Fitting a minibinder to a helical site on a bacterial aminotransferase-fold enzyme

The chemical problem at this site was to cover a helical surface rich in alanine, leucine and isoleucine while accommodating the polar groups around it. The target was a segment of a bacterial pyridoxal phosphate-dependent enzyme with the aminotransferase class I/II fold. All structures and binding effects here were computed, not measured.

Target sequence: ATLAAALRAIEVLKEEPQRAQNLQHNVEFFLNALHAEGVEAYSPTAIIPIIIGDEQSALQVADELLANGVLAPAIRYPTVAKGTARLRVALMATHTEAELSQTAKLIGAAIRKYKK

Starting 79-residue minibinder: SMTLWERAKVLSRRIATLQRTKRASYSPANKAKLDEARSLIKALMGLMAKDPNLAEDYPALVTEALDGIEAAVRELEAS

A model of the two together, with the target as the first chain:
């Protein structure tokens, strides 16, 4: 144990509560932005599942999002039950509100385009 | 048993005692070590006062900080 180790521990203690608060804010903001686009979603964590249902539709949505620079992979059978395919969006504390708004708009547009 | 907050308070008092009784006679290196220990305990206690759950949520990190400060204080007390 050293003063250098104590300093490092204190620096981490300063950052963890702020990172958690920023991340929680981003989750709340993103869920609201999705709802404004007509996309139903909920999560108590920074991993946001967006239920699509149809496996092919989820794959098409995820592919279009990736083409627009949004990584939201489709999760499907056997990882989840048949008929419950979904996107998985992972939020970070460093995401900006502008990025989250644009992502929500892209998701809403892609879902409307490919939803059966 | 002693809470992490009470441990911090004890270390703060030990540092204040060294400041009052021994600092003037310390080498420049030991004065710097004391000043750094004082700065770090104040920062840690400030964080703990601002967030009452900090020690409960991050006990290993708070303990690591206290251990490092205490090690320096013990060296200074023996000097």
């Amino acid at each position: 144990a050293t003063l250098a180790a104590a300093l490092r521990a204190i620096e981490v203690l300063k950052e963890e509560p702020q990172r958690a608060q920023n991340l929680q804010h981003n989750v709340e903001f993103f869920l609201n932005a999705l709802h404004a686009e007509g996309v139903e979603a909920y999560s108590p964590t920074a991993i946001i599942p967006i239920i699509i249902g149809d496996e092919q539709s989820a794959l098409q949505v995820a592919d279009e999002l990736l083409a627009n620079g949004v990584l939201a992979p489709a999760i499907r059978y056997p990882t989840v039950a048949k008929g419950t395919a979904r996107l998985r969006v992972a939020l970070m504390a460093t995401h900006t509100e502008a990025e989250l708004s644009q992502t929500a708009k892209l998701i809403g547009a892609a879902i409307r385009k490919y939803k059966k | 048993s002693m809470t992490l907050w009470e441990r911090a308070k004890v270390l703060s008092r030990r540092i204040a005692t060294l400041q009052r009784t021994k600092r003037a006679s310390y080498s420049p290196a030991n004065k710097a070590k004391l000043d750094e220990a004082r700065s770090l305990i104040k920062a840690l206690m400030g964080l703990m006062a601002k967030d009452p759950n900090l020690a409960e949520d991050y006990p290993a990190l708070v303990t690591e900080a206290l251990d490092g400060i205490e090690a320096a204080v013990r060296e200074l007390e023996a000097s």

Initially, the binder's second helix lay against target L3, L7, I10 and K14. The following loop reached target L13 and E16, and the third helix ran back toward target A1. Each mutant was built on the running best, and every replacement was in the binder.

The I15→T, Y58→N, E64→Q mutant's predicted affinity rose above the starting design's. Loop residue 58 kept target L13 but traded packing against E16 for a hydrogen bond to Q21. In helix 3, Q64 kept target A9 and added a hydrogen bond to the A5 backbone. Position 15, in helix 1, had no steady contact either way, so the amides seemed the likelier contributors. All three replacements were carried forward.

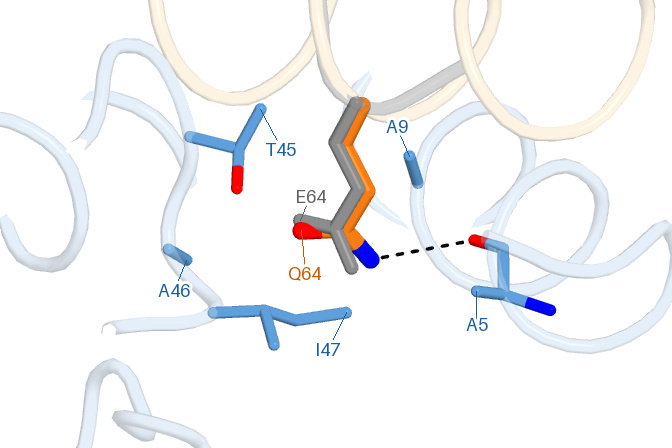
E64→Q near target A5, A9 and T45, with the old binder overlaid on the new pose (old side chain gray, new orange, target blue). In every panel, a dashed line is a polar contact in that particular model; only those that persist from model to model count as bonds in the text.

With L40→W and N58→Y, predicted binding deteriorated sharply relative to the running best. Binder L40, in helix 2, had nestled against target L3, L7 and I10, while N58 had bonded to target Q21. The mutant could not be placed reliably; an oversized indole and the missing amide were plausible causes.

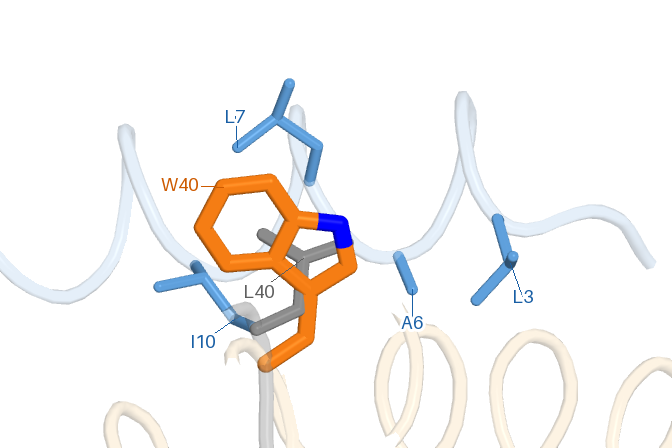
L40→W beside target L3, A6, L7 and I10.

Modelling said A37→I with L47→F weakened the interface. In helix 2, I37 turned a glancing contact with target L3 into packing, and F47 met target I10 and K14 where leucine had met L13 and K14. The contacts did not clearly explain the decline.

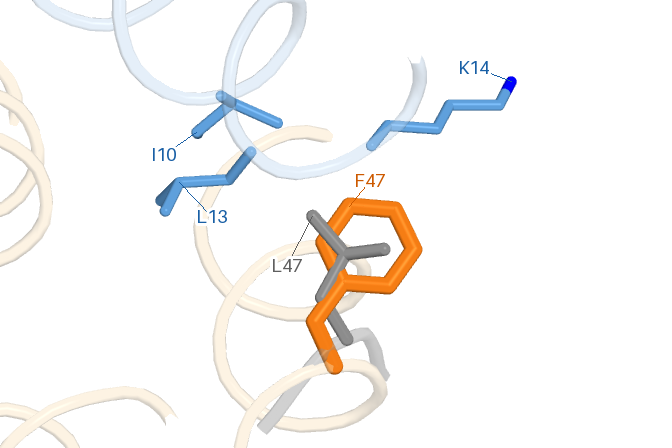
L47→F beside target I10, L13 and K14.

Together, L44→E, L61→A and D67→N were predicted to be strongly unfavorable. No trustworthy pose emerged. Binder L44 had covered target I10, and binder L61 had sat among target A9, V12, L13, A20 and L23, whereas D67 was peripheral. Putting a charge against isoleucine or truncating that central leucine could each have spoiled the nonpolar core.

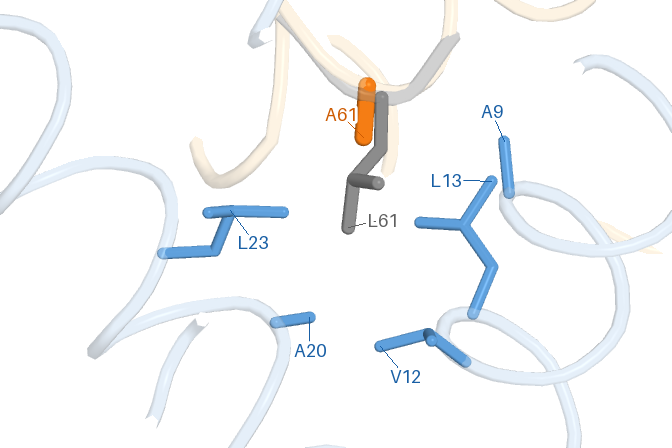
L61→A, overlaid on the earlier pose, among target A9, V12, L13, A20 and L23.

D57→N with A71→S was a large predicted gain and became the running best. Loop residue 57 kept its backbone hydrogen bond to target Q21 while shedding its charge. In helix 3, S71 retained packing against target A1 and added a hydrogen bond to its backbone. Either change could have supplied the benefit.

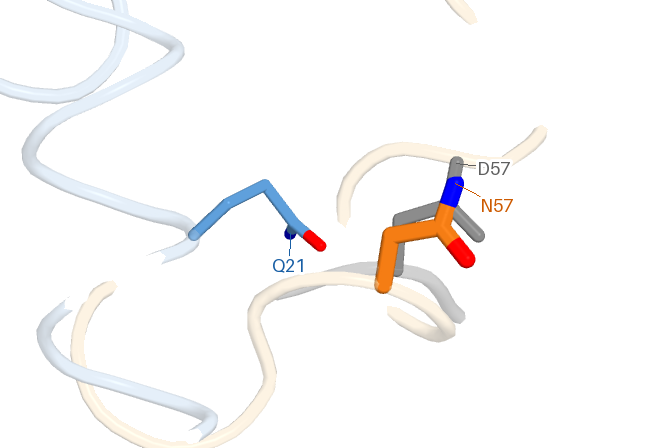
D57→N beside target Q21.

The L47→G, N58→Y mutant's computed affinity sank far below the running best. Glycine gave up target K14. Tyrosine lay against target L13, A20 and Q21, but binder residues 57 and 58 both lost their hydrogen bonds to Q21. New packing by binder Q64 on target T45 and binder A65 on target A6 apparently could not compensate.

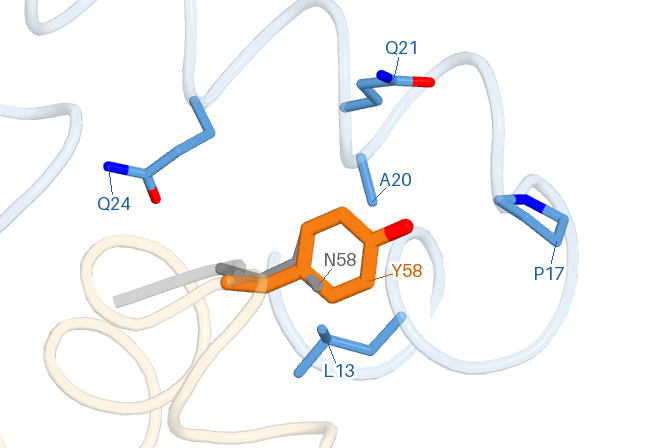
N58→Y near target L13, A20 and Q21.

For L61→V with A65→P, modelled binding deteriorated severely, leaving no dependable pose. Valine probably could not match leucine's reach toward target A20 and L23. Proline, replacing an alanine that touched target I10, may have distorted helix 3, since it lacks a backbone NH.

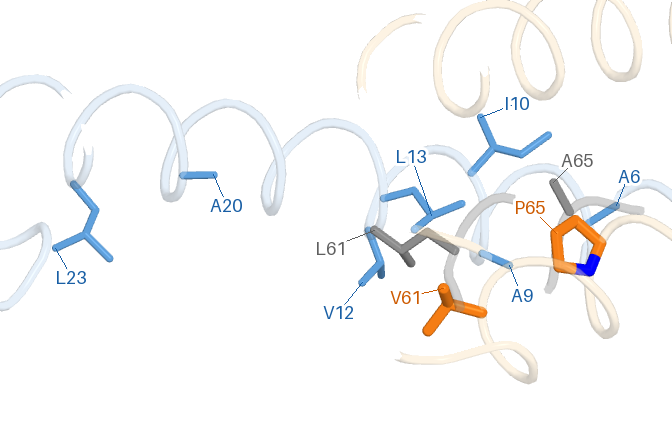
L61→V and A65→P near target A9, I10, L13 and L23.

The calculations said P59→W with A60→E greatly weakened the interface. At the start of helix 3, P59 had rested on target Q24, while A60 had bonded to Q24 through its backbone and touched target T45. Tryptophan found no lasting partner, and glutamate only grazed target M92. The bonds to target Q21 and binder L61's contact with target A20 also vanished, suggesting that the binder had shifted.

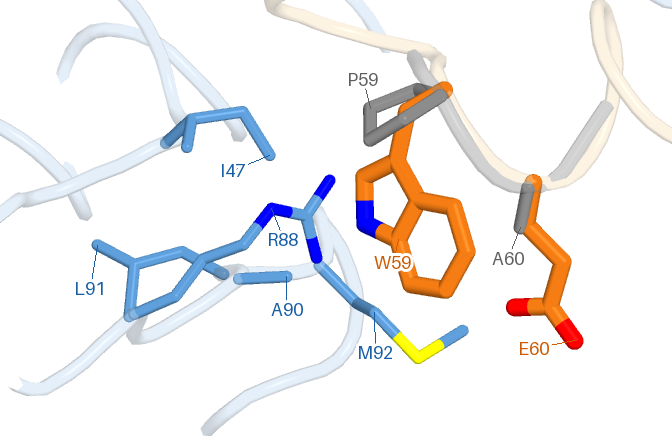
A60→E and P59→W with target I47, R88 and M92, the old binder overlaid on the new pose.

L40→I with G68→L was computed to be highly unfavorable, and the binding geometry became uncertain. Isoleucine's branching near the backbone may have fitted target L3, L7 and I10 poorly. Binder G68, in helix 3, had skimmed target A1, T2, L3 and A6, perhaps leaving no room for leucine.

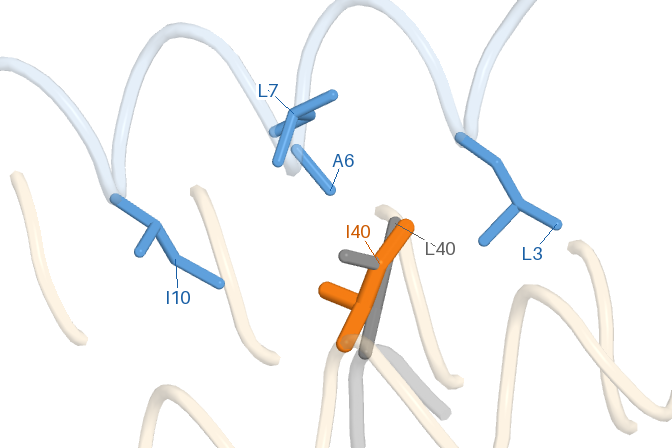
L40→I beside target L3, A6, L7 and I10.

L54→Y, N57→L and I69→V amounted to a heavy predicted loss. In the loop, L54 had touched target L13 and the N57 backbone had bonded to target Q21; I69 had only brushed target L3 and A6. A disturbed loop was one possible explanation, but there was no credible pose to check it against.

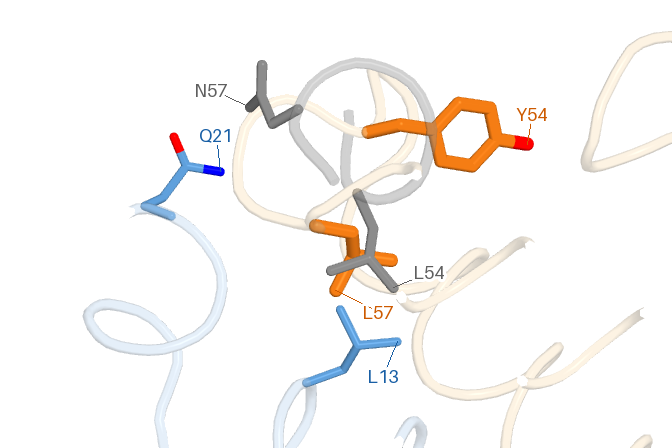
N57→L and L54→Y, overlaid on the earlier pose, near target L13 and Q21.

The L40→Y, A65→V mutant's expected affinity fell far below the running best. Y40 still met target L3, L7 and I10, and V65 touched target A9 as well as I10. However, binder E36 lost target L3 and binder L44 lost target I10, as though the larger side chains had propped helix 2 away.

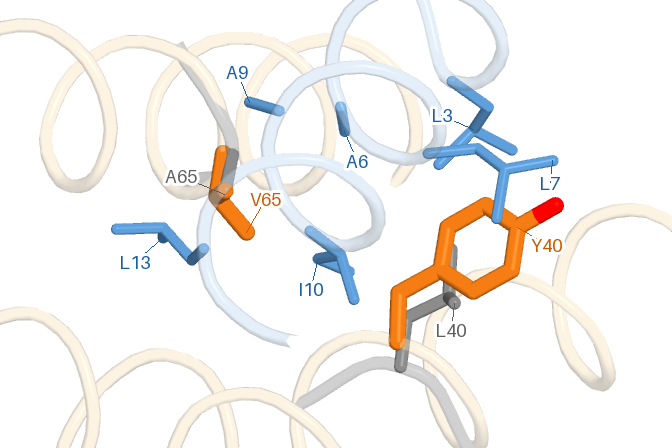
L40→Y and A65→V near target L3, L7, A9 and I10.

With K33→M and S71→W, computed binding became much worse. Position 33, in helix 2, stayed marginal to target L3. Tryptophan gave up serine's packing and hydrogen bond at target A1 and merely skimmed T2 and L3, making it the likelier cause.

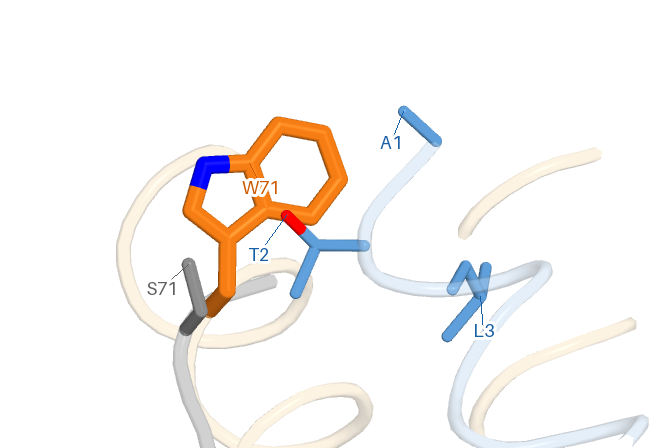
S71→W beside target A1, T2 and L3.

Modelling said T17→S with A72→V strengthened the interface, and both joined the running best. Position 17, in helix 1, had no persistent target contact before or after. In helix 3, valine met target L3 just as alanine had, and its extra methyl groups may have covered that leucine more fully.

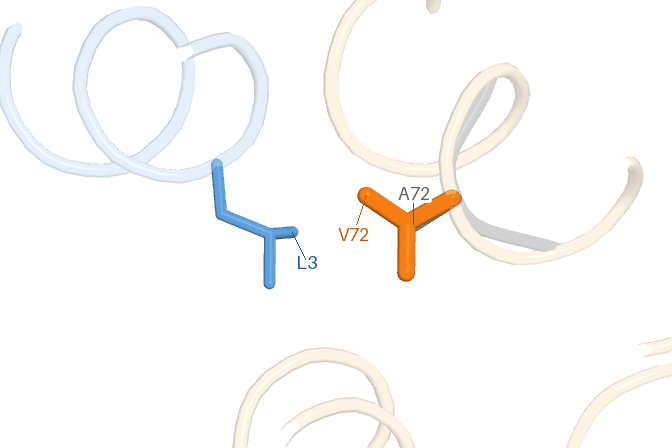
A72→V beside target L3.

N58→Y with V72→A was very unfavorable in the prediction. Alanine still reached target L3, and tyrosine returned to target L13 and E16. The hydrogen bonds from binder 57 and 58 to target Q21 disappeared, as did binder T63's contact with target P44. This again suggested that N58 helped seat the whole loop.

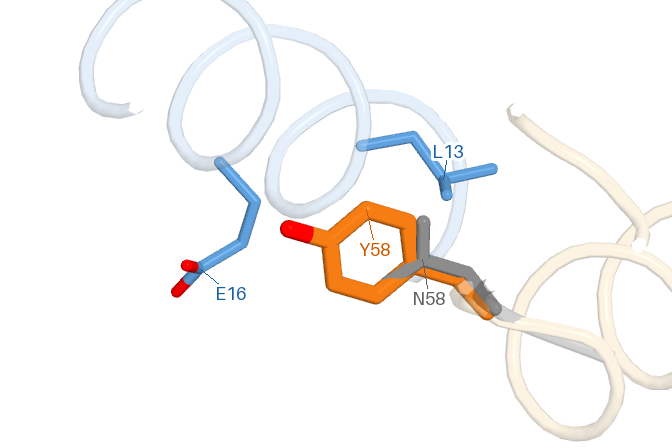
N58→Y near target L13 and E16, with the old binder overlaid on the new pose.

L54→I with Q64→E was a large loss for modelled binding, with no convincing placement of the binder. Isoleucine reshaped a side chain that had touched target L13. Glutamate added charge and lacked the amide NH2 through which Q64 presumably bonded to the target A5 backbone.

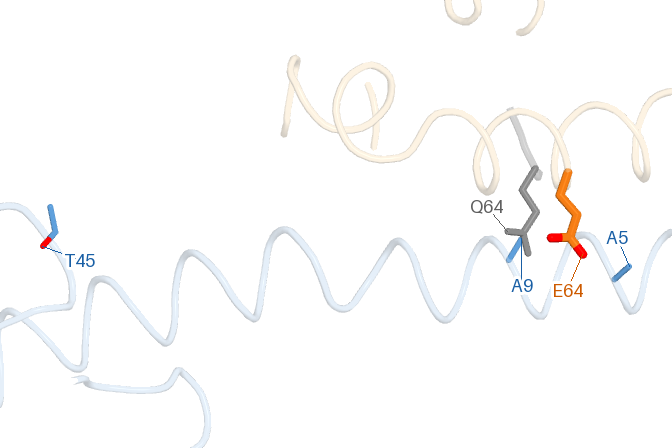
Q64→E near target A5, A9 and T45.

The L47→F, A65→I mutant's predicted affinity dropped far below the running best, and its pose was unresolved. Binder L47 had lain against target K14, and binder A65 against target I10. Both replacements added bulk, which may have kept the helices from approaching closely.

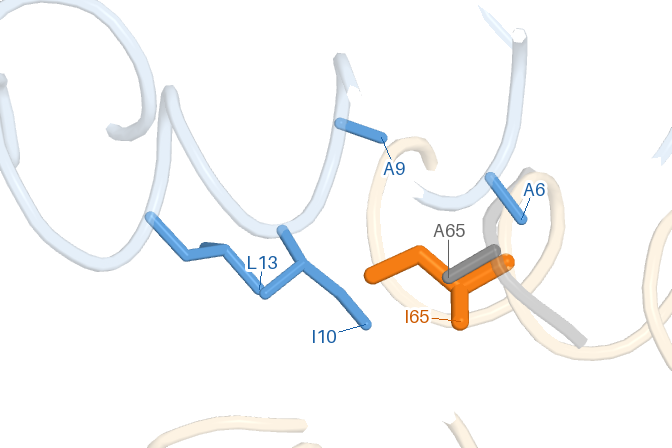
A65→I near target A6, A9, I10 and L13.

For L47→A with Q64→E, expected binding deteriorated steeply. No reliable complex was obtained, but alanine was probably too short to reach target K14, and glutamate again removed the likely donor to the target A5 backbone.

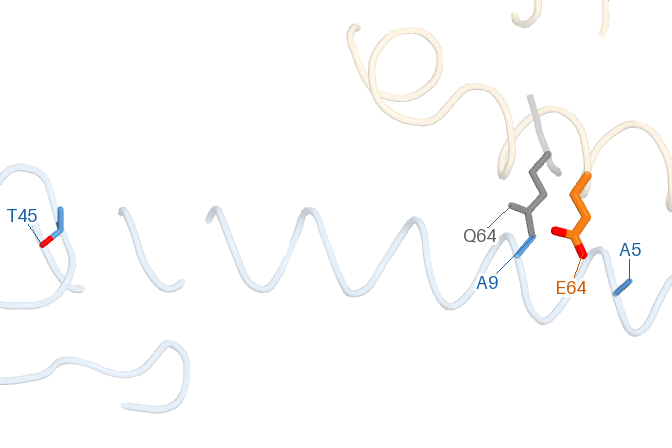
Q64→E with target A5, A9 and T45.

The overall best was the design that gained T17→S and A72→V on top of I15→T, Y58→N, E64→Q, D57→N and A71→S. It was predicted to bind far better than the start, with a confidently modelled interface.

Final sequence: SMTLWERAKVLSRRTASLQRTKRASYSPANKAKLDEARSLIKALMGLMAKDPNLAENNPALVTQALDGIESVVRELEAS

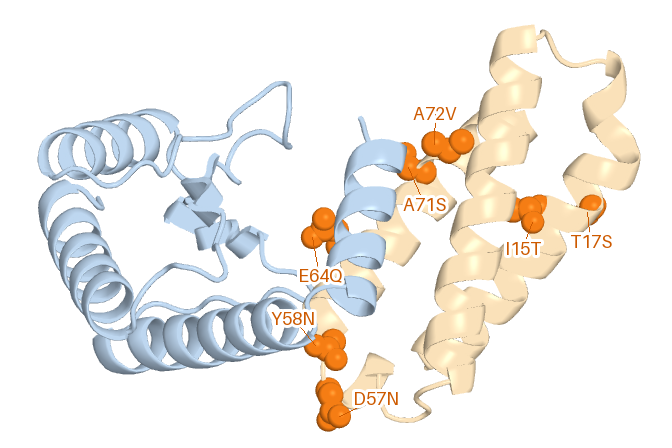
The final complex, with the target pale blue, the binder pale orange and side chains that differ from the start as orange spheres.

The predictions favored a closely fitted aliphatic core: binder L40, L44, L47 and L54 along the target stripe from L3 to K14, L61 reaching toward target A20 and L23, small residues at 65 and 68, and valine at 72. Around it they favored neutral polar residues, with binder N57 and N58 at target Q21 and binder Q64 at the target A5 backbone, plus binder P59 and A60 against target Q24. Serine at 71 belonged to a strongly favorable pair, though its bond to target A1 was not among the final contacts.

Because replacements always came in groups, these preferences remained inferences. The changes to avoid were those found in mutants predicted to bind worse: aromatics at binder 40, 47, 54, 58, 59 or 71, shorter side chains at 47 or 61, glutamate at 44, 60 or 64, proline at 65, and extra bulk at 65 or 68.